The nanobody described here covered a patch of the bacterial Clp protease adapter protein ClpS where the end of a helix runs through a loop into a strand, beside a second strand and loop. This surface mixes exposed hydrophobic side chains with polar groups and backbone available for hydrogen bonding. All structures and binding effects below were computed rather than measured.

Target sequence: MRKRSPFPNILPPRADAGGPATAPGVIETISEETKTNLAPPWHVIVRNDPINLMTYVTMVFQKVFGYTRQKAERHMMEVHKRGQSIVWTGGREPAEHYVRVLQQYHLLALMEQAEP

Starting nanobody: EVQLVESGGGLVQAGGSLRLSCAASGSISSLYALRWYRQAPGKQRELVASILSTGIAIYVDSVKGRFTISRDNAENTLYLQMNSLKPEDTAVYYCWDFDSSGRGREYWGQGTQVTVSS

This is the structural model for those sequences.
Amino acid sequence: MRKRSPFPNILPPRADAGGPATAPGVIETISEETKTNLAPPWHVIVRNDPINLMTYVTMVFQKVFGYTRQKAERHMMEVHKRGQSIVWTGGREPAEHYVRVLQQYHLLALMEQAEP
Amino acid sequence: EVQLVESGGGLVQAGGSLRLSCAASGSISSLYALRWYRQAPGKQRELVASILSTGIAIYVDSVKGRFTISRDNAENTLYLQMNSLKPEDTAVYYCWDFDSSGRGREYWGQGTQVTVSS
């Protein structure tokens, strides 16, 4: 994507719209030489799936990520209108966790690493 | 790459039963969700049932109580037991899989015809 998480800090990771903290997409000042070791973050993606009602998808995003209803609805509308949404971005292990949880709610979830 | 092969379709009288099978072959790292869809002539393809690797299943209302979806995780085989069949169940039935381990690919079988005569 065009722009990754701007300026997370160590404790509260930056959320997209200033929502609740998520697992860190840390852009903290990792020192100089980790530049080649700064892997791009992982996107958690939900694909459109006609089996799931829009209100259900919204509820799942609120429950899984702690999003406000407005933010959850924005992601749900992206799924509905654009076929998918990047619903969370951050480290690999939390992304894997979120994918599995979303799948337990019968959402079509996957993850992919952001492009450098 | 996953290949899905359905079997078990056929002609049956109303009130009868059929059991559909879907064998997945090839690289099958992504059988987190498996589904049966169906498409009647002149209609859009519709969901029939969905099952997760955990065994949790959901059904559309028109088949609840009559159809049972199940999976054999060890053999990566999906089943649809169809009881109390009605002429309205006549359709081509498709197996479907979502591979979440790569780019989120959907795989479809070629379909098996189920025809329910009155």
């Amino acid at each position: 994507m065009r722009k990754r998480s701007p300026f997370p800090n160590i404790l509260p990771p930056r959320a997209d719209a200033g929502g609740p903290a998520t697992a860190p997409g840390v852009i903290e000042t990792i020192s100089e030489e980790t530049k080649t070791n700064l892997a791009p973050p992982w996107h958690v993606i939900v694909r459109n799936d006609p089996i799931n009602l829009m209100t259900y998808v919204t509820m799942v995003f609120q429950k899984v990520f702690g999003y406000t209803r407005q933010k959850a609805e924005r992601h749900m509308m992206e799924v509905h209108k654009r076929g998918q949404s990047i619903v969370w971005t951050g480290g690999r292990e939390p992304a894997e966790h979120y994918v599995r949880v979303l799948q337990q709610y019968h959402l079509l979830a996957l993850m992919e690493q952001a492009e450098p | 790459e996953v290949q899905l092969v359905e079997s078990g379709g056929g002609l049956v009288q109303a009130g009868g039963s059929l059991r559909l099978s879907c064998a997945a072959s090839g690289s099958i790292s992504s059988l987190y969700a498996l589904r049966w869809y169906r498409q009647a002539p002149g209609k859009q393809r519709e969901l029939v049932a969905s099952i997760l690797s955990t065994g949790i299943a959901i059904y559309v209302d028109s088949v609840k109580g009559r159809f049972t979806i199940s999976r054999d995780n060890a053999e990566n085989t999906l089943y649809l037991q169809m009881n109390s069949l009605k002429p309205e169940d006549t359709a081509v039935y498709y197996c479907w899989d979502f591979d979440s381990s790569g780019r989120g690919r959907e795989y479809w079988g070629q379909g098996t015809q189920v025809t329910v005569s009155s």

Residues are numbered sequentially along each chain, without an antibody numbering scheme. Changes are always in the binder, and the parent sequence means the best design at that point.

At the start, the binder's CDR1 loop placed Tyr32 against target Gln103 and Arg35 in a salt bridge with target Asp49. Framework Leu47 and CDR2 Ile58 rested on target Ile51, and CDR2 Leu52 on target His106. In CDR3, Trp96 and Phe98 covered target Leu108, Ser100 hydrogen-bonded to target Gln103, and the backbone of Arg103 and Gly104 bonded to target Arg47.

## Mutant 1: Arg35→Phe + Ser50→Thr

Of the two, the starting sequence and the Arg35→Phe + Ser50→Thr mutant, the better predicted binder was by far the starting sequence. Phenylalanine cannot replace the charge that Arg35 offered target Asp49, while Ser50 in CDR2 had no consistent contact to lose. The salt bridge is the likelier cause, but the changes came together and the mutant could not be placed reliably on the target.

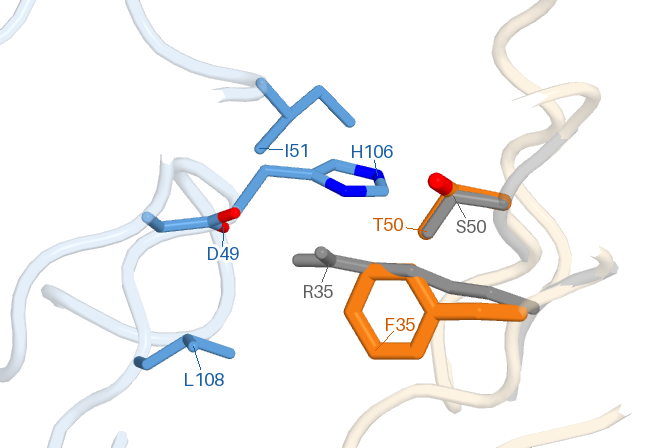
Arg35→Phe + Ser50→Thr laid onto the earlier pose, with old side chains gray, new ones orange, and target Asp49, Ile51, His106 and Leu108 blue. Dashes in these pictures mark polar contacts in a single prediction; a bond that most other predictions lack is treated as absent in the text.

## Mutant 2: Leu52→Ser + Ile58→Leu

Put simply, Leu52→Ser + Ile58→Leu was predicted to make the binder stick more tightly. The pose shifted, with CDR2 position 52 moving from target His106 to Gln103, and position 58 from target Ile51 to His106. Binder Tyr32 lost its packing on target Gln103, but binder Leu31 gained a backbone hydrogen bond to that residue and settled against target Arg100. Binder Ser50 also bonded to target His106.

A smaller residue at 52 may have let the loops sit closer to the helix, though neither change was tested alone. Both were carried forward in the new parent sequence.

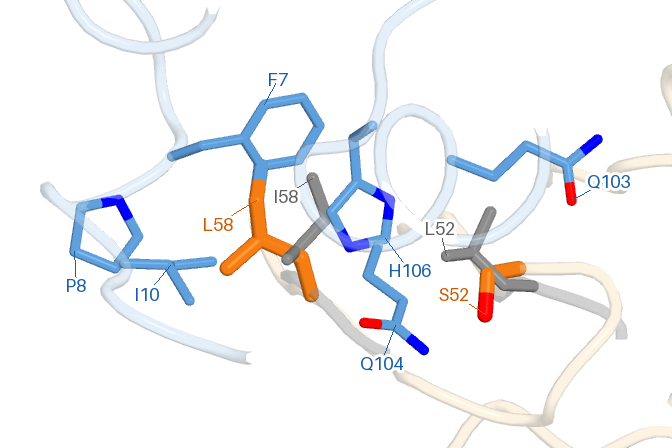
Leu52→Ser + Ile58→Leu near target Phe7, Gln103, Gln104 and His106, with the old binder laid onto the new pose.

## Mutant 3: Ile28→Phe + Ser52→Ala

The modelled complex with Ile28→Phe + Ser52→Ala held less tightly than that of the parent sequence. Position 28 in CDR1 made no lasting contact with either side chain. Ala52 only grazed target Gln103, and binder Ser53 lost its hydrogen bond there, although binder Thr54 gained packing on target Gln104. The serine hydroxyl may help organize this polar stretch of CDR2.

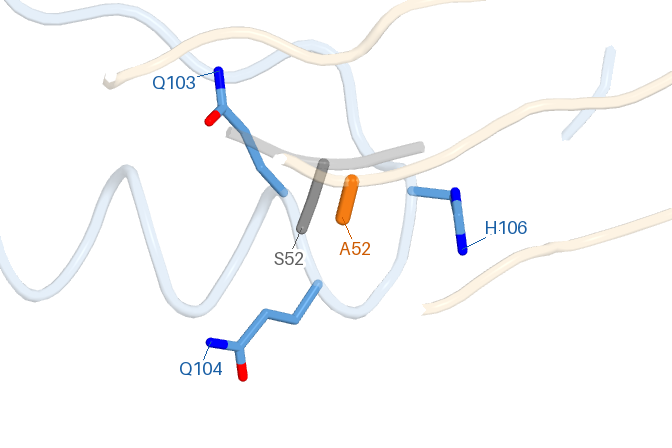
Ser52→Ala beside target Gln103, Gln104 and His106.

## Mutant 4: Leu31→Thr

Between the parent sequence and Leu31→Thr, the prediction strongly favored the parent. Leu31 in CDR1 had lain against target Arg100 and Met111 while its backbone bonded to target Gln103. The shorter, more polar threonine merely brushed Gln103, and binder Ser52, Ser53 and Thr54 lost contacts with the helix. Leucine's reach probably steadied the neighboring loop as well as its own.

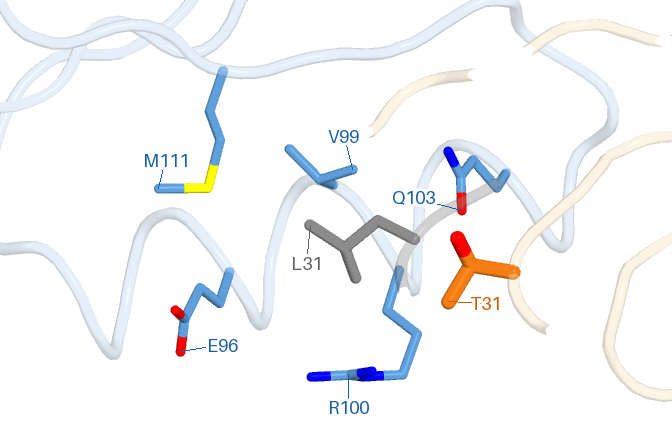
Leu31→Thr with target Arg100, Gln103 and Met111.

## Mutant 5: Ser53→Ile

Ser53→Ile was expected to loosen the binder's grip. This CDR2 serine had hydrogen-bonded to target Gln103 through both backbone and side chain. Isoleucine, which has no hydroxyl, kept neither bond and only skimmed target Arg100. Binder Leu31 and Ser52 also lost packing, suggesting that the site suits a small polar residue.

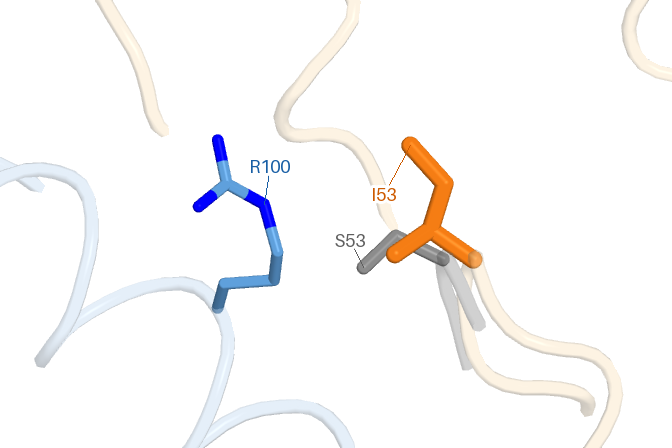
Ser53→Ile near target Arg100, with the old binder laid onto the new pose.

## Mutant 6: Leu31→Ile + Ser52→Leu

With Leu31→Ile + Ser52→Leu, the computed complex was much weaker than the parent's. Ile31 had no stable contact, and the pose shifted to restore two starting features, binder Leu52 on target His106 and binder Tyr32 on target Gln103. Meanwhile, CDR2 lost hydrogen bonds to target Gln103 and Gln104. Either isoleucine's branching near the backbone or the bulk at 52 could have been responsible.

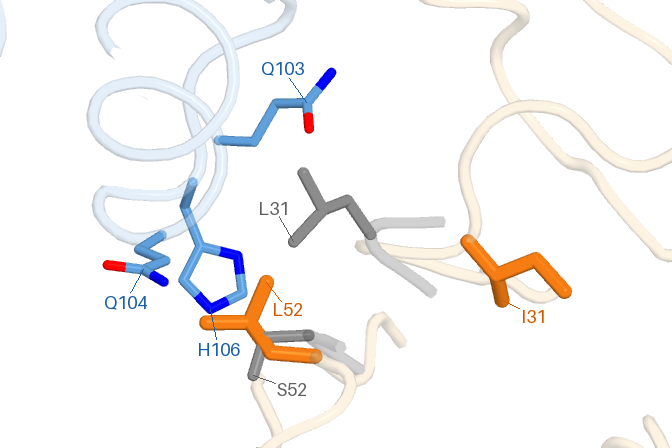
Leu31→Ile + Ser52→Leu near target Gln103, Gln104 and His106, with the old binder laid onto the new pose.

## Mutant 7: Trp96→Leu

Of the Trp96→Leu mutant and the parent sequence, the parent was much the better predicted binder. Trp96 in CDR3 had pressed against target Leu108, and with leucine no dependable pose emerged. Hydrophobic character alone was apparently insufficient, and the broad indole ring may be needed to cover that spot or support the loop.

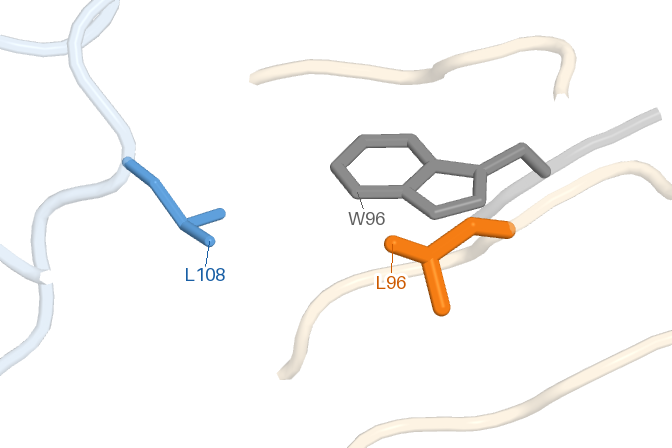
Trp96→Leu beside target Leu108.

## Mutant 8: Gly102→Leu

In the model, Gly102→Leu made the binder stick less tightly. The CDR3 glycine had hardly met the target, whereas leucine lay against target Glu96, Val99, Arg100 and Met111 and formed a backbone hydrogen bond with Met111. However, the pose shifted. Binder Tyr32 gained packing, while Leu31 and Ser52 lost contacts with the helix. The new interactions seem to have been worth less than those they displaced.

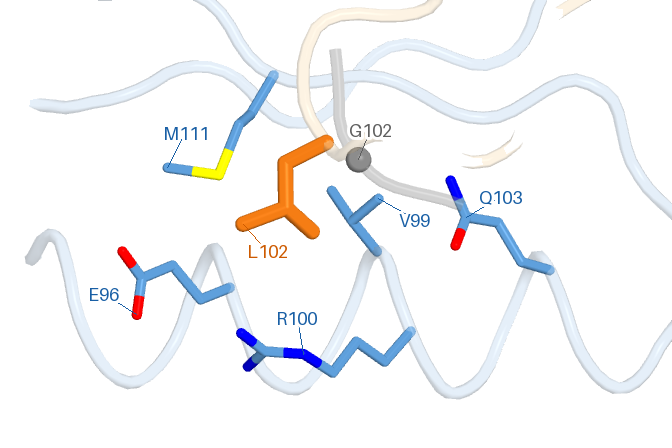
Gly102→Leu among target Glu96, Val99, Arg100 and Met111, with the old binder laid onto the new pose.

## Mutant 9: Leu31→Phe

The Leu31→Phe complex was predicted to be less tight than the parent's. Phenylalanine kept none of leucine's steady contacts. Binder Ser52 also came off target Gln103, and binder Ser100 lost its bonds to the backbone of target Ala109 and Met111. The rigid ring probably fitted poorly where leucine had sat, with effects reaching the other two loops.

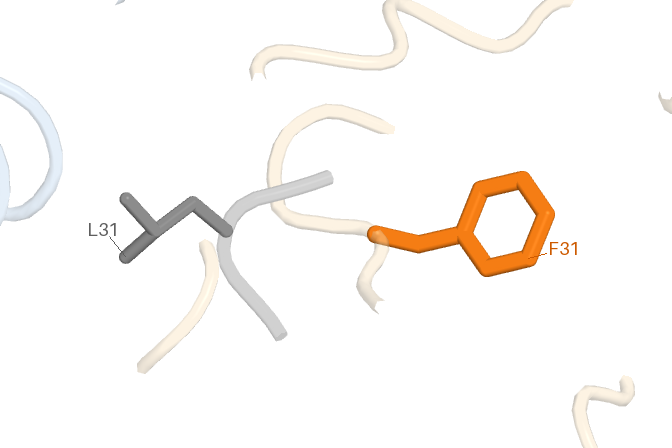
Leu31→Phe with the old binder laid onto the new pose and no target residue close enough to draw.

## Mutant 10: Phe98→Trp + Asp99→Ser

Compared with Phe98→Trp + Asp99→Ser, the parent sequence was the better computed binder. In CDR3, Trp98 kept phenylalanine's contacts with target Leu108 and Leu110 and added Arg47 and Ala109, while position 99 had no regular partner before or after. Binder Ser100 lost two hydrogen bonds, and Ser52 its packing. The larger ring may have crowded the loop, or the aspartate may have helped shape it.

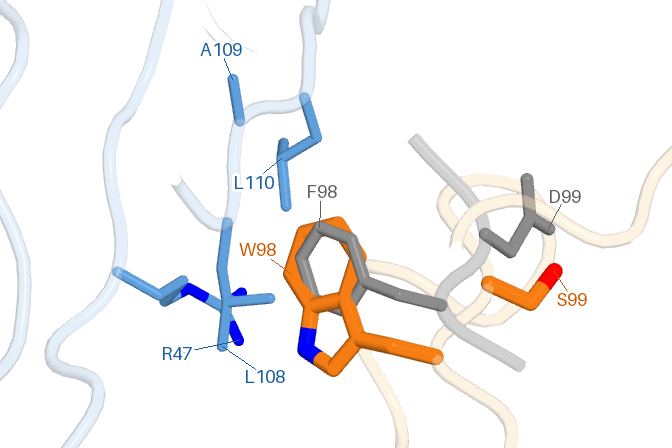
Phe98→Trp + Asp99→Ser with target Arg47, Leu108, Ala109 and Leu110.

## Mutant 11: Leu31→Tyr

Put simply, Leu31→Tyr was predicted to make the binder stick far less tightly. Tyrosine still touched target Arg100 but gave up the packing on target Met111 and the backbone bond to Gln103. Binder residues 52 to 54 lost the same contacts as with threonine. That both smaller and larger residues did this points to a need for leucine's shape.

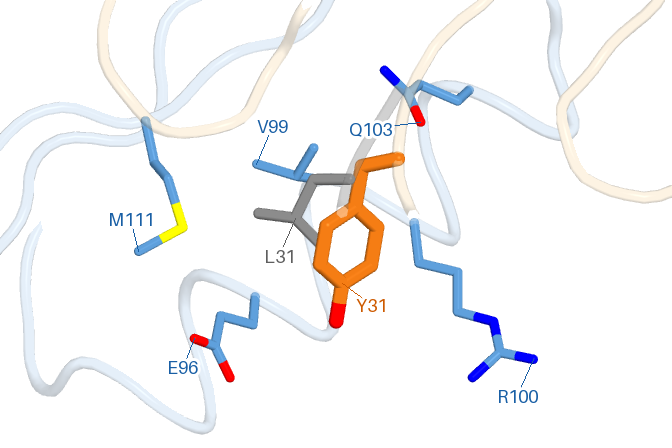
Leu31→Tyr with target Arg100, Gln103 and Met111.

## Mutant 12: Leu31→Phe + Ala33→Gln

The modelled complex with Leu31→Phe + Ala33→Gln held about as tightly as that of the parent sequence, which was retained. In CDR1, Ala33 had scarcely reached target Gln103. Glutamine hydrogen-bonded to it and to the backbone of target Leu107, and also leaned on His106. Phe31 contacted target Arg100, while binder Arg35, Ser52 and Ser53 each lost a contact. Since Leu31→Phe alone had been unfavorable, Gln33 appears to have compensated for it.

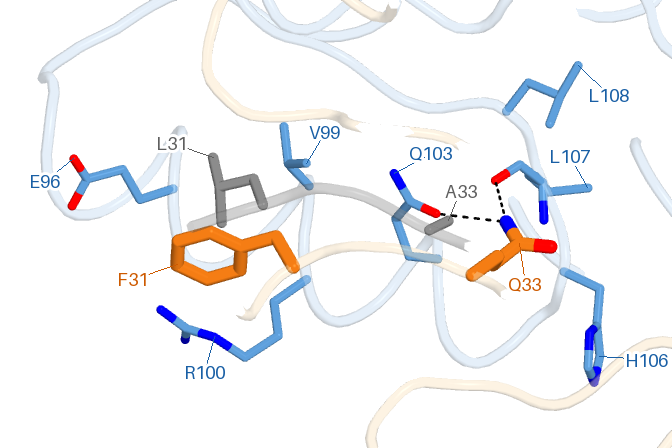
Leu31→Phe + Ala33→Gln with target Arg100, Gln103, His106 and Leu107.

## Mutant 13: Asp99→Val + Ser100→Tyr

Of the parent sequence and Asp99→Val + Ser100→Tyr, the parent was predicted to bind far better. Position 99 again made no steady contact. Binder Ser100 had tied CDR3 to target Gln103 and the backbone of Ala109 and Met111. Tyrosine lay on target Leu110 and Met111 without those hydrogen bonds, and CDR2 lost contacts with Gln103. Tyrosine's hydroxyl probably sits too far out to replace serine's, though Val99 may also have contributed.

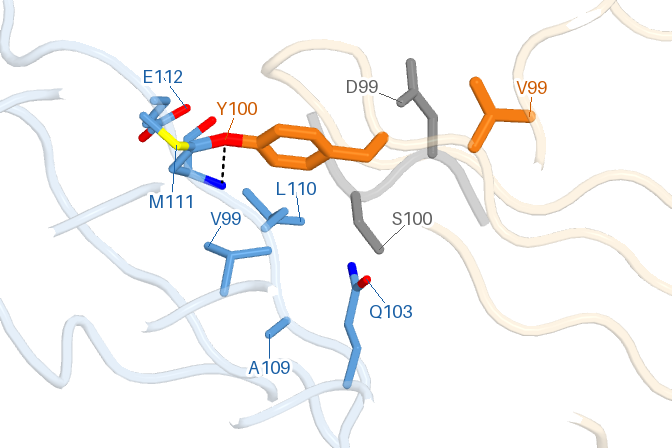
Asp99→Val + Ser100→Tyr with target Gln103, Ala109, Leu110 and Met111.

## Mutant 14: Ser50→Asp + Leu58→Ile

Ser50→Asp + Leu58→Ile greatly weakened the computed grip. Both CDR2 positions still met target His106, although Asp50 kept only the hydrogen bond and not serine's packing. Binder Ile56 gained contact with that histidine, and binder Arg35 left target Ile51. These modest differences do not explain so large an effect. The cost of partly burying a carboxylate is one possibility.

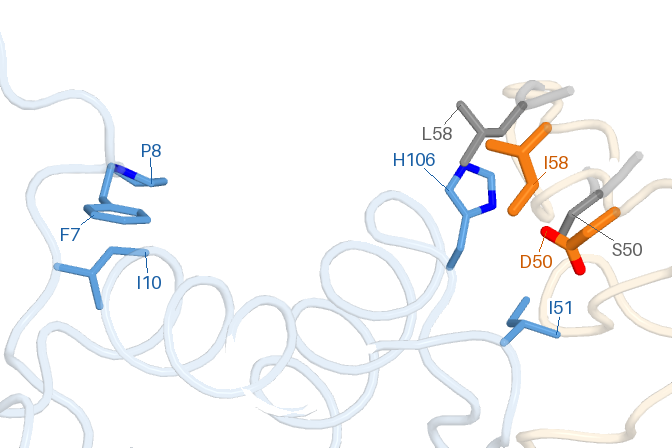
Ser50→Asp + Leu58→Ile with target Phe7, Ile51 and His106.

## Mutant 15: Leu58→Phe

The Leu58→Phe complex was expected to be much looser than the parent's. Leucine had rested on target His106, but phenylalanine made only glancing contact. Elsewhere in CDR2, residues 52 to 54 lost interactions with target Gln103 and Gln104. The ring was plausibly too bulky to let the loop seat properly.

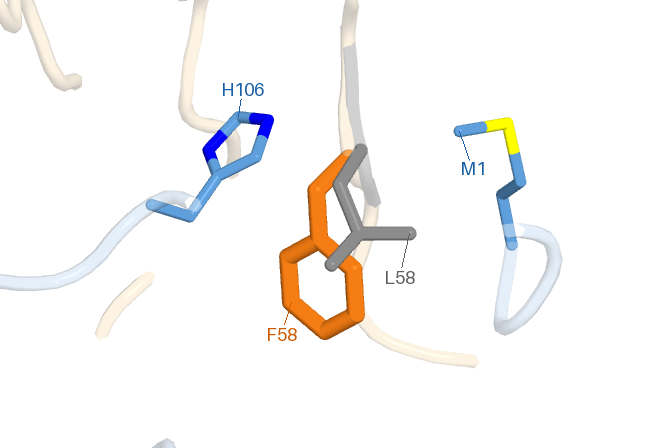
Leu58→Phe near target Met1 and His106, with the old binder laid onto the new pose.

## Mutant 16: Ser50→Leu

Between Ser50→Leu and the parent sequence, the parent was the better modelled binder by a wide margin. Leucine touched target His106 but could not reproduce serine's hydrogen bond. The pose shifted, returning binder Tyr32 to target Gln103 and costing Leu31 and Ser52 their helix contacts. Together with the aspartate mutant, this suggests a preference for a small, neutral hydrogen-bonding residue at 50.

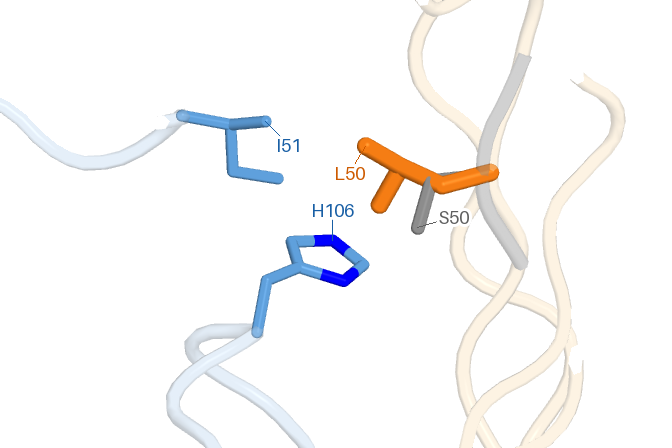
Ser50→Leu near target Ile51 and His106, with the old binder laid onto the new pose.

## Mutant 17: Leu31→Trp + Ser52→Arg

Leu31→Trp + Ser52→Arg made the binder stick much less tightly in the prediction. Trp31 found no stable partner, and Arg52 bonded to target His106 in a shifted pose. Binder Glu106 gained a salt bridge with target Arg47, but binder Ser50, Ser53 and Thr54 all lost hydrogen bonds. One or both large side chains probably disrupted the close fit of CDR2.

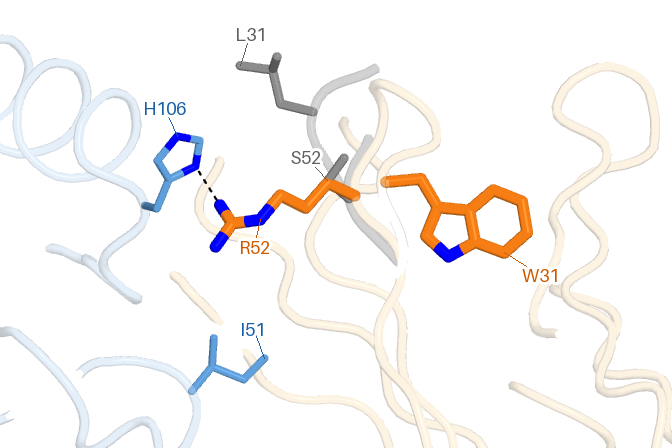
Leu31→Trp + Ser52→Arg near target Ile51 and His106, with the old binder laid onto the new pose.

## Mutant 18: Ser100→Val + Ser101→Gly

The computed complex with Ser100→Val + Ser101→Gly was far weaker than the parent's. Val100 stayed on target Leu110 but made none of serine's hydrogen bonds, and Gly101 lost a faint contact with target Met111. Binder Phe98 gained packing on target Arg47. As with tyrosine at 100, the missing bonds are a likely cause, although glycine may also have made CDR3 more flexible.

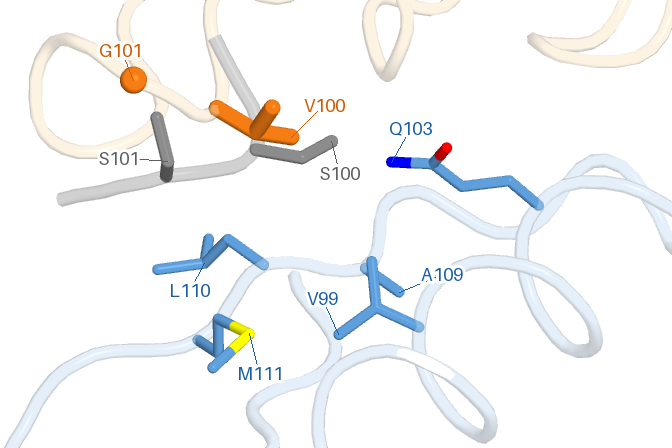
Ser100→Val + Ser101→Gly with target Gln103, Ala109, Leu110 and Met111.

## Mutant 19: Tyr32→Arg

Of the two, the parent sequence and the Tyr32→Arg mutant, the better predicted binder was by far the mutant, and the change was kept. Tyrosine and arginine at this CDR1 position both only brushed target Gln103, so the contacts do not explain the gain. Tyr32 had packed on that glutamine in several less favorable poses, and removing it may have discouraged those alternatives, but this is conjecture.

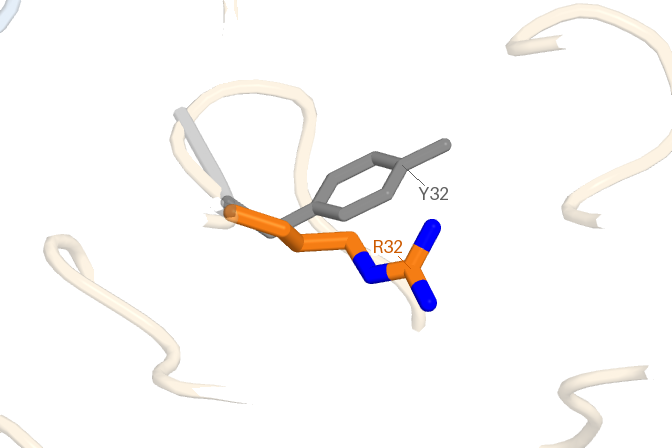
Tyr32→Arg, with no target residue close enough to draw.

## What ClpS wants from a binder

The best design overall carried Tyr32→Arg + Leu52→Ser + Ile58→Leu. It was predicted to bind far better than the start, with a confidently modelled interface.

Final sequence: EVQLVESGGGLVQAGGSLRLSCAASGSISSLRALRWYRQAPGKQRELVASISSTGIALYVDSVKGRFTISRDNAENTLYLQMNSLKPEDTAVYYCWDFDSSGRGREYWGQGTQVTVSS

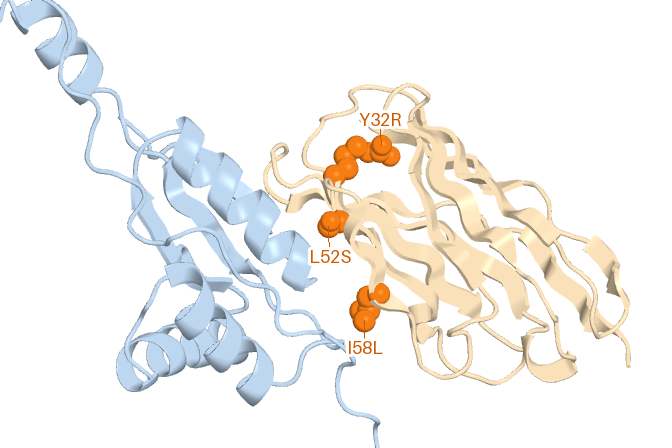
The whole final complex, with the target pale blue, the binder pale orange and the side chains that differ from the start as orange spheres.

The predictions favored hydrophobic side chains of particular shapes: binder Leu31 against target Arg100 and Met111, binder Leu58 against target Pro6, Phe7 and His106, and the binder's aromatic Trp96 and Phe98 over target Leu108. Binder Leu47 covered target Ile51, and positive charges at binder Arg35 and Arg103 paired with target Asp49 and Glu112, respectively. Arginine was preferred to tyrosine at 32 despite making little contact.

Between these anchors, the predictions favored small, neutral polar residues. Binder Ser50, Ser52, Ser53 and Thr54 fitted around target Gln103, Gln104 and His106, while binder Ser100 linked target Gln103 to the backbone of the adjacent strand. The models argued against replacing these serines with bulky, hydrophobic or charged residues, shrinking Trp96, or introducing a ring on its own at 31 or 58. They also disfavored extra packing that came at the expense of the hydrogen bonds around target Gln103.